# Mutations at the interface between a minibinder and a sucrose-phosphatase C-terminal domain protein

Target, a sucrose-phosphatase C-terminal domain-containing protein from Chloroflexota: MSERETDYGREIIELHEFFGRWFRGELENTDAVFARFADVIGDDFHIIAPDGTITRRADLMTGLRAGYQRQHDAKVWIENIHLRQRVGTIRIVTYEEWIERDGQPKGRVSTVVFQENNAMPNGLQWLHVHETWLPEA

Starting minibinder, 63 residues in three helices: METPRERFARLAEEIYERVMERAGSDDRDELIDIAFEIAREYFDDFGYEPWRIAYLVILLLDR

Computed backbone of the complex, before any changes:
């Protein structure tokens, strides 16, 4: 079964493909292009990094804009997407985000809380992400 | 004992200082470029998230 067959799988994969292209400079550096990311991130979005630091939407936007075309070797991909809970219009989904540089991949398992929203490209808005390192092998 | 947040803050300050030592100007794009170059040395520390480095340098520049 393709991980793109579900709306949440599609959204997670497409947004991380956007990140890769943005960092490699394969997209135009325009507000219209950046909107694919910016428009799906909720006004009160927070992401908690594996070290426990918390980034709010505004700071995330600043960091991503600053990163345009500054990671030519960035390779990001997604694995093991699982729907864990659906409560009304809220989806709780887990996935693995893998990032490789210089042939050395590192992975994190991420929990996303989505809000269903028909105005979004895949019908889902990102409300919250919490990430942790995958265990050492 | 240093907590993960304290370690993160210490590394951010260290990178800022190295950026300012290396920079030839106060140009914001130059400072961010240097920050991304230096950040490659801290790849394991920041978990492959170079946007966090740029964000930190911007915070330090704006303080």
């Amino acid at each position: 079964m393709s991980e793109r067959e579900t709306d949440y799988g599609r959204e997670i994969i497409e947004l991380h493909e956007f990140f890769g292209r943005w960092f490699r400079g394969e997209l135009e550096n325009t507000d219209a292009v950046f909107a694919r990311f910016a428009d799906v991130i909720g006004d009160d979005f927070h992401i908690i990094a594996p070290d426990g630091t918390i980034t709010r939407r505004a700071d995330l936007m600043t960091g991503l804009r600053a990163g345009y075309q500054r990671q030519h070797d960035a390779k990001v991909w997604i694995e093991n997407i699982h729907l864990r809970q659906r409560v009304g219009t809220i989806r709780i989904v887990t996935y693995e985000e893998w990032i490789e540089r210089d042939g050395q991949p590192k992975g994190r398992v991420s929990t996303v809380v989505f809000q269903e929203n028909n105005a979004m490209p895949n019908g889902l808005q990102w409300l919250h992400v919490h990430e942790t390192w995958l265990p050492e092998a | 004992m240093e907590t993960p947040r304290e370690r993160f803050a210490r590394l951010a300050e260290e990178i800022y200082e190295r950026v300012m030592e290396r920079a030839g100007s106060d140009d914001r794009d130059e400072l961010i470029d240097i920050a991304f170059e230096i950040a490659r040395e801290y790849f394991d520390d920041f978990g492959y998230e170079p946007w966090r480095i740029a964000y930190l340098v911007i915070l330090l520049l704006d303080r």

The site on the target comprised a hydrophobic patch around Phe23 and Leu60, a helical edge from Asp59 toward Arg70, a stretch bearing Asp51 and Thr53, and a basic flank formed by Arg101, Lys106 and Arg108. All structures and binding effects described here, however plausible, were computed rather than measured. Each variant was compared with its parent, the best design at that point, and all mutations were in the binder.

## The helical edge and the binder's loop

F36D replaced a ring lying against target Ala66, Gly67, Arg70 and Gln71, while D44Y replaced an aspartate that grazed target Lys106. The pair was predicted to weaken binding. The complex could not be modelled reliably, so loss of the ring's packing was only a possible cause.

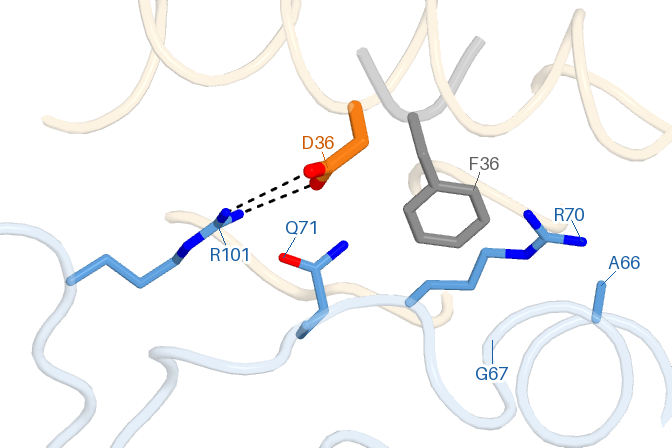
F36D, with the old side chain in gray, the new in orange, and target Ala66, Gly67, Arg70, Gln71 and Arg101 in blue. Here and below, any dashes link polar atoms that lie close in one sampled model; the text counts only contacts that most of the models share.

D29T and R52Y altered residues that formed salt bridges with target Arg70 and Asp51, respectively. Predicted binding weakened. Both mutations removed a paired charge, but with no dependable placement of the binder, neither could be blamed.

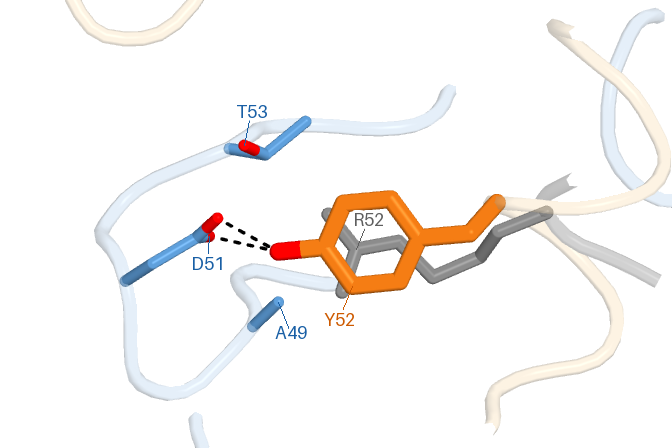
R52Y beside target Ala49, Asp51 and Thr53.

D29E, Y48G and I58Y changed the partner of target Arg70, a loop tyrosine resting on target Ile99 and Lys106, and an isoleucine on target Thr62. Binding was predicted to stay about the same, and the parent was kept. Glu29 preserved the salt bridge, Tyr58 additionally reached target Ala66, and Gly48 only brushed Ile99. Gains and losses may have cancelled.

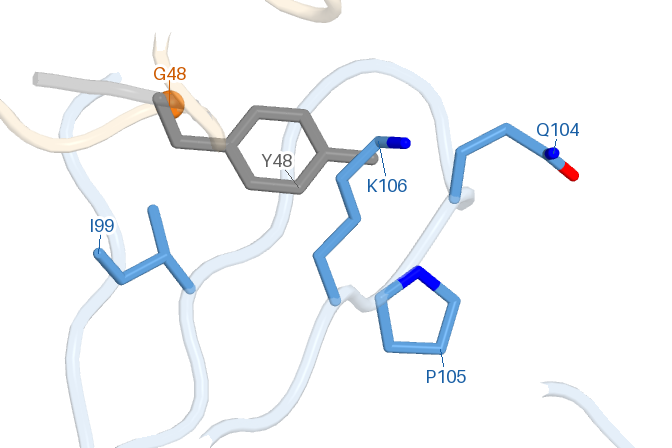
Y48G near target Ile99 and Lys106.

F43Y added a hydroxyl to a ring packed against target Arg101, and Y55A removed a ring from beside target Asp59. Together they were predicted to strengthen binding, and both were carried forward. Tyr43 lay against target Ile99, while Ala55 still touched Asp59. A small residue may have fitted better against the target helix, although neither mutation was tested alone.

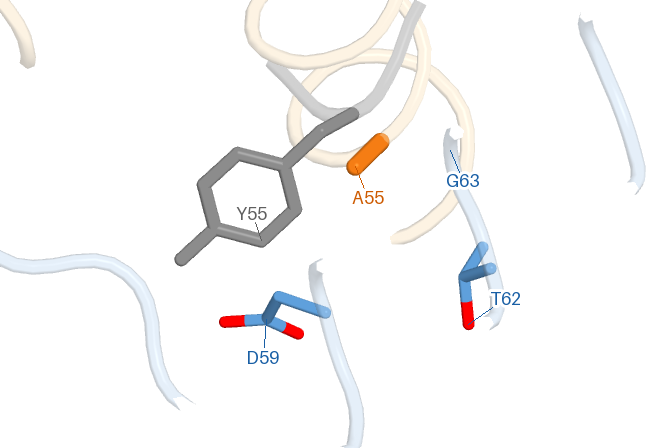
Y55A facing target Asp59, Thr62 and Gly63.

## The hydrophobic patch and its rim

Binder Arg7 paired with target Asp51, and binder Trp51 sat among target Phe23, Thr55, Leu60, Gly63 and Leu64. Mutating them together, as R7H and W51I, was predicted to weaken binding. His7 made no lasting contact, and Ile51 no longer reached Thr55 or Leu60. Isoleucine probably filled the patch less well than the broad indole, though the lost salt bridge may also have mattered.

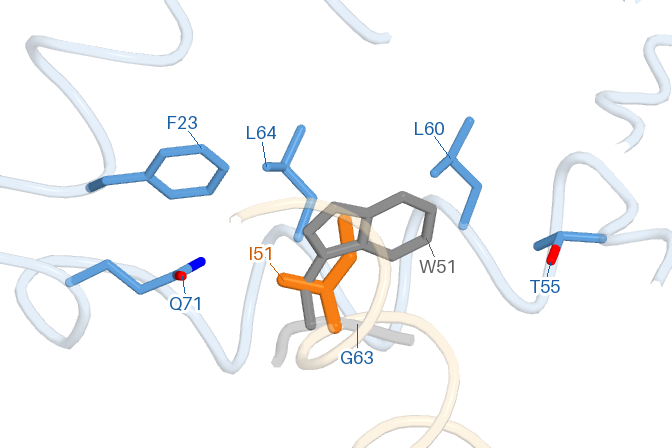
W51I among target Phe23, Thr55, Leu60, Gly63 and Leu64.

Y48A and R52L replaced residues that, in this parent, hydrogen-bonded to target Asp51 and Thr53. Weaker binding was predicted. Ala48 scarcely reached target Ala49, Leu52 settled against target Leu60, and binder Arg7 lost its salt bridge. The new hydrophobic contact apparently did not repay the polar ones given up.

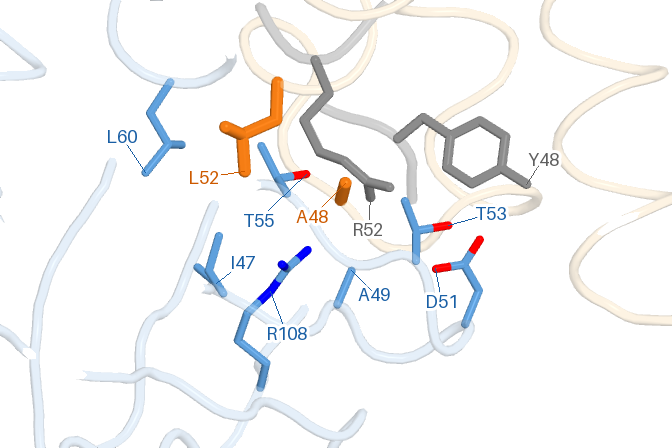
R52L and Y48A with target Ala49, Asp51, Thr53 and Leu60.

F36Y modified the ring on target Ala66, Gly67, Arg70 and Gln71, and L59K replaced a leucine in marginal contact with target Asp59. This combination was predicted to strengthen binding and became the parent. Tyr36 kept the packing and added a hydrogen bond to the backbone of target Gly63, while Lys59 formed a salt bridge with Asp59. Either could have helped, since each supplied a partner for a nearby polar group.

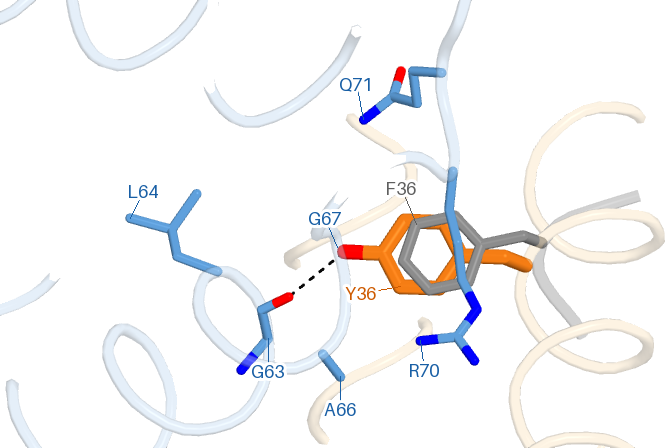
F36Y along target Gly63, Ala66, Gly67, Arg70 and Gln71.

## The basic flank and the Thr53 strand

R40E reversed the charge of an arginine that bridged to target Asp73 and Asp102 but also pressed against the like-charged target Arg101. The mutation was predicted to strengthen binding and was retained. Glu40 paired with Arg101, and binder Tyr43 now packed against that same arginine. Relief of the repulsion seemingly outweighed the loss of the old salt bridges.

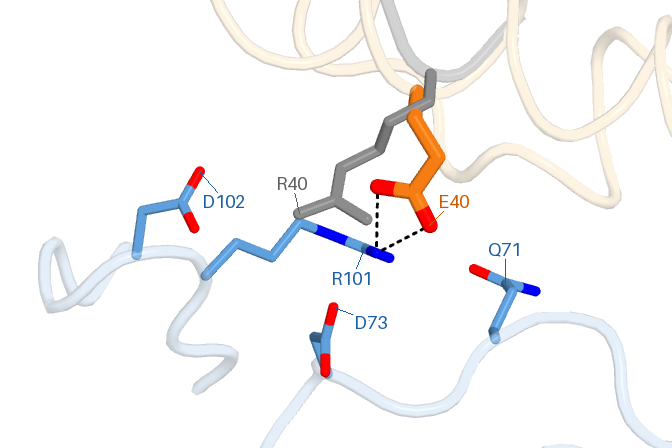
R40E near target Asp73, Arg101 and Asp102.

F8Y placed a hydroxyl on the first-helix ring that rested on target Thr53. It was predicted to weaken binding greatly. Tyr8 still rested on Thr53, and the contacts did not explain the loss.

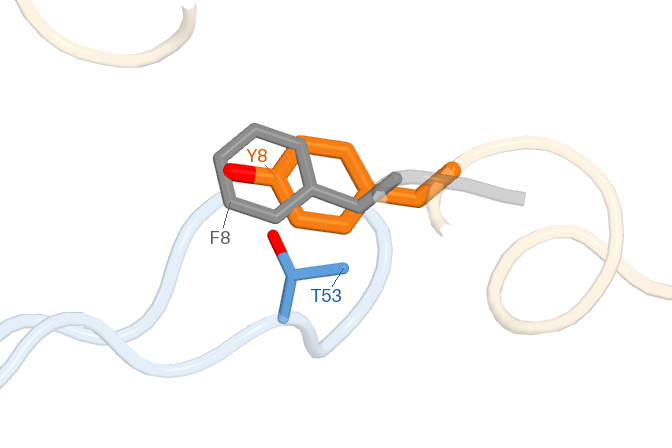
F8Y beside target Thr53.

E49D shortened a loop glutamate that lay against target Ile99 and Arg108 and formed salt bridges with both Arg101 and Arg108. The prediction was for weakened binding. Asp49 paired only with Arg108 and sat near the acidic target Glu131. Glutamate's extra methylene probably provided the reach needed to engage both arginines.

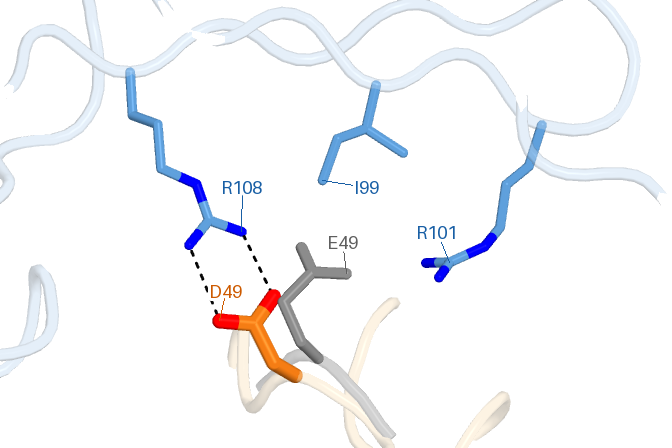
E49D with target Ile99, Arg101 and Arg108.

M1G removed the binder's N-terminal side chain, which had no persistent contact with the target. Predicted binding was essentially unchanged, and the mutation was not kept. Gly1 likewise stayed clear of the interface.

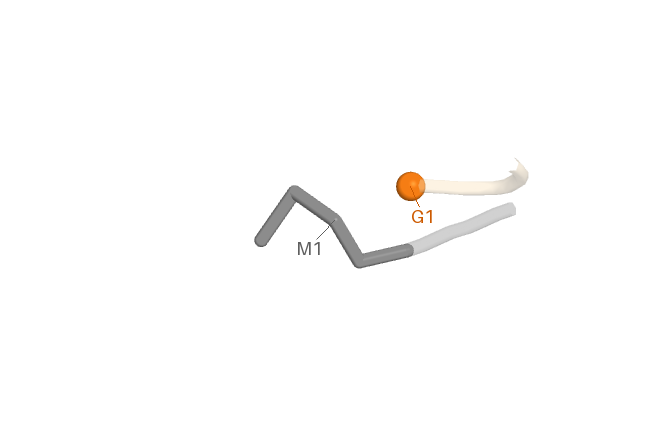
M1G, with no target residue close enough to be shown.

M1G was then combined with E49D, again altering the free terminus and the glutamate between target Arg101 and Arg108. The two were predicted to weaken binding sharply. Asp49 again lacked the Arg101 bridge and neared target Glu131, and binder Arg7 lost its pairing with target Asp51. That further loss may have contributed, but how a terminal glycine would cause it was unclear.

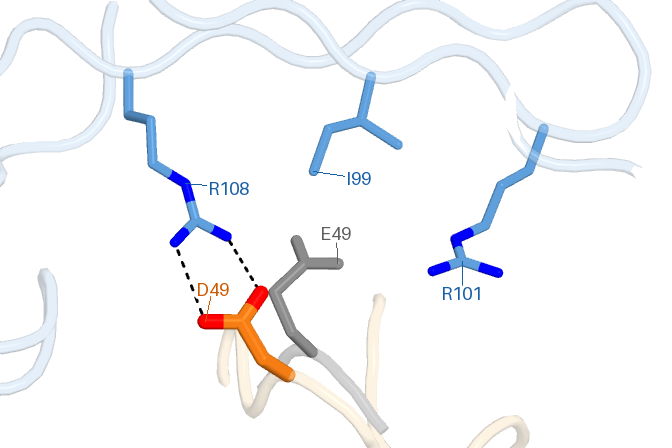
E49D in the double mutant, near target Ile99, Arg101 and Arg108.

R7L, D29L and E40R replaced the salt-bridge partners of target Asp51, Arg70 and Arg101, respectively. In the prediction, binding weakened. Leu7 had no stable contact, Leu29 only skimmed Arg70, and Arg40 regained target Asp73 and Asp102 while crowding Arg101 again. The result suggested that matched charges mattered, without showing which mattered most.

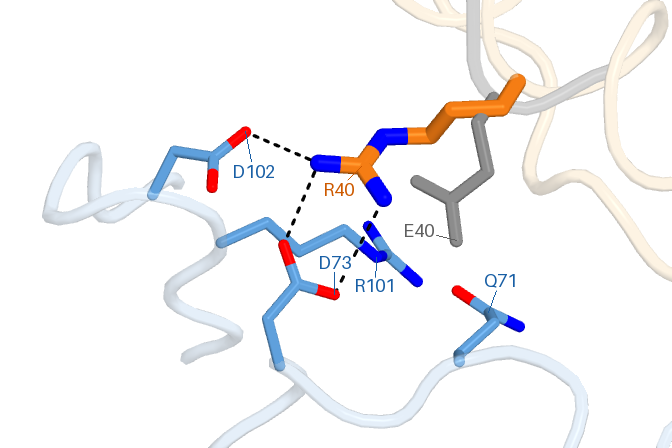
E40R near target Asp73, Arg101 and Asp102.

F8K exchanged the ring on target Thr53 for a flexible, charged chain. A large weakening of binding was predicted. Lys8 still touched Thr53, while binder Trp51 lost target Phe23. The ring may have supported the packing of the binder's own helices, which interface contacts would not reveal.

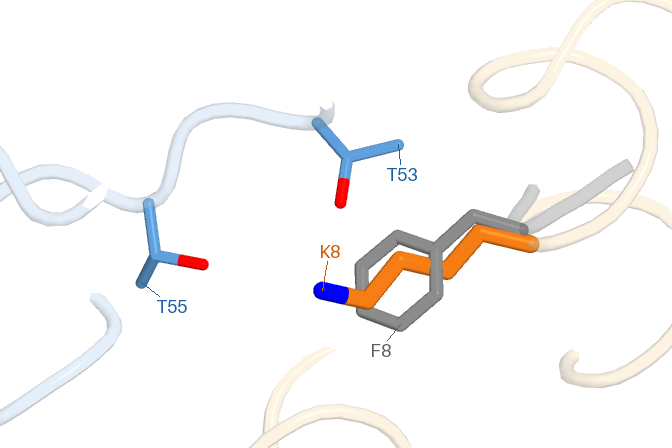
F8K beside target Thr53 and Thr55.

Y43K replaced a ring now lying against target Arg101 and Lys106, and came with M1G at the free terminus. This variant was predicted to weaken binding substantially. Gly1 remained out of contact, Lys43 put a positive charge beside Arg101, and the salt bridge of binder Arg7 was again lost. Repulsion at the basic flank was a likely contributor, echoing the behavior of binder position 40.

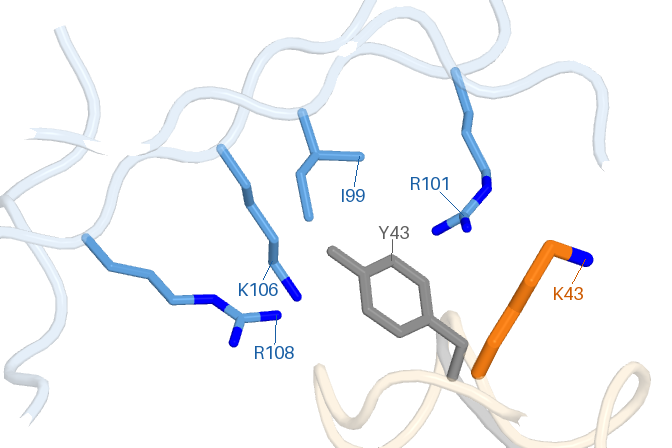
Y43K among target Ile99, Arg101, Lys106 and Arg108.

## The interface margins and the binder's loop

R5Q, F8Y and D33S changed an arginine that grazed target Thr53 and Ile54, the ring on Thr53, and an aspartate paired with target Arg70. The three were predicted to strengthen binding and were carried forward. Gln5 packed against Thr53 and hydrogen-bonded to the Ile54 backbone, Tyr8 stayed on Thr53, and Ser33 hydrogen-bonded to Arg70. Binder Trp51 also reached target Phe19. Because F8Y alone had been strongly unfavorable, one or both companions apparently offset or altered its effect, perhaps through the new bond to the strand.

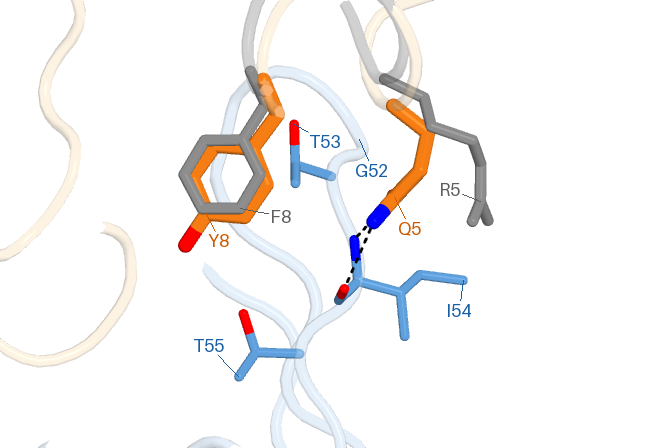
R5Q and F8Y along target Gly52, Thr53, Ile54 and Thr55.

E13R and R28M, at positions without steady target contact, accompanied E49D at the partner of target Arg101 and Arg108. Binding was predicted to weaken. Arg13 and Met28 stayed off the interface, while Asp49 once more kept only Arg108 and approached target Glu131. The backbone hydrogen bond from binder Gly47 to Arg108 also disappeared. Given its effect alone, E49D was the likeliest cause.

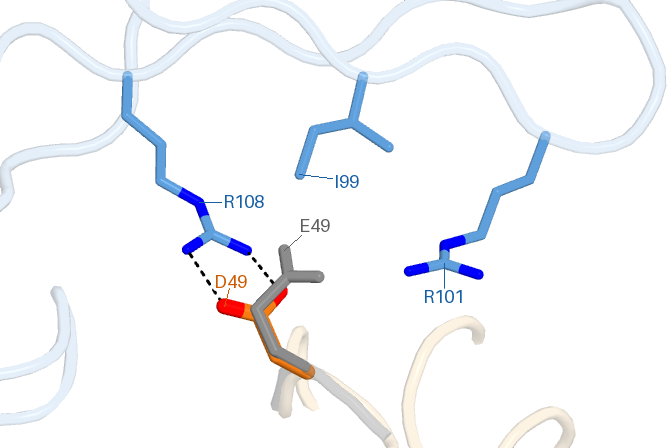
E49D in the triple mutant, with target Ile99, Arg101 and Arg108.

E37Q and I53V made conservative changes in the second and third helices, where neither residue consistently touched the target. They were predicted to weaken binding markedly. The new residues made no steady contact either, but binder Glu49, Arg52 and Ala55 lost packing against target Arg108, Leu60 and Thr62, respectively. An indirect effect on the arrangement of the binder's helices was possible.

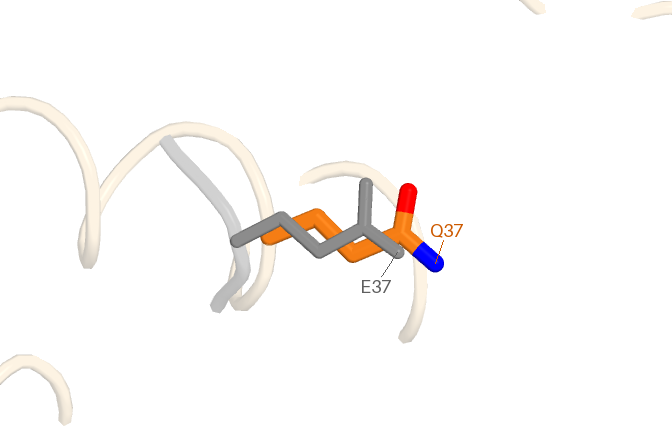
E37Q, with no target residue near enough to be drawn.

## The interface as a whole

The best design carried R5Q, F8Y, D33S, F36Y, R40E, F43Y, Y55A and L59K. Together these were predicted to strengthen binding greatly over the start, and the interface was modelled with confidence.

Its sequence was: METPQERYARLAEEIYERVMERAGSDDRDELISIAYEIAEEYYDDFGYEPWRIAALVIKLLDR

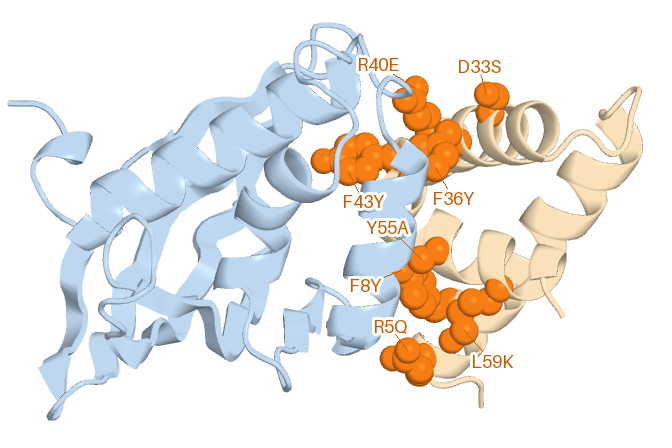
The final complex, with the target in pale blue, the binder in pale orange, and side chains that differ from the start as orange spheres.

The predictions favored a large aromatic anchor, binder Trp51, in the patch formed by target Phe19, Phe23, Phe37, Leu60 and Leu64. Along the helical edge, they favored designs with Tyr36 for packing and backbone hydrogen bonds, a small Ala55, and Asp29 and Lys59 opposite target Arg70 and Asp59. Binder Arg7 and Arg52 paired with target Asp51 and Glu131, and binder Gln5 bonded to the Thr53 strand. Most of these preferences rested on combined mutations.

At the basic flank, the predictions favored the full length of Glu49, a tyrosine at position 43, and glutamate over arginine at 40, although the Glu40 salt bridge was absent from the final model. Position 8 suited an aromatic ring, with tyrosine accepted only alongside R5Q and D33S. The predictions argued against placing positive charge beside target Arg101, shortening Glu49, trading polar partners for leucine, or assuming that conservative mutations outside the interface would be harmless.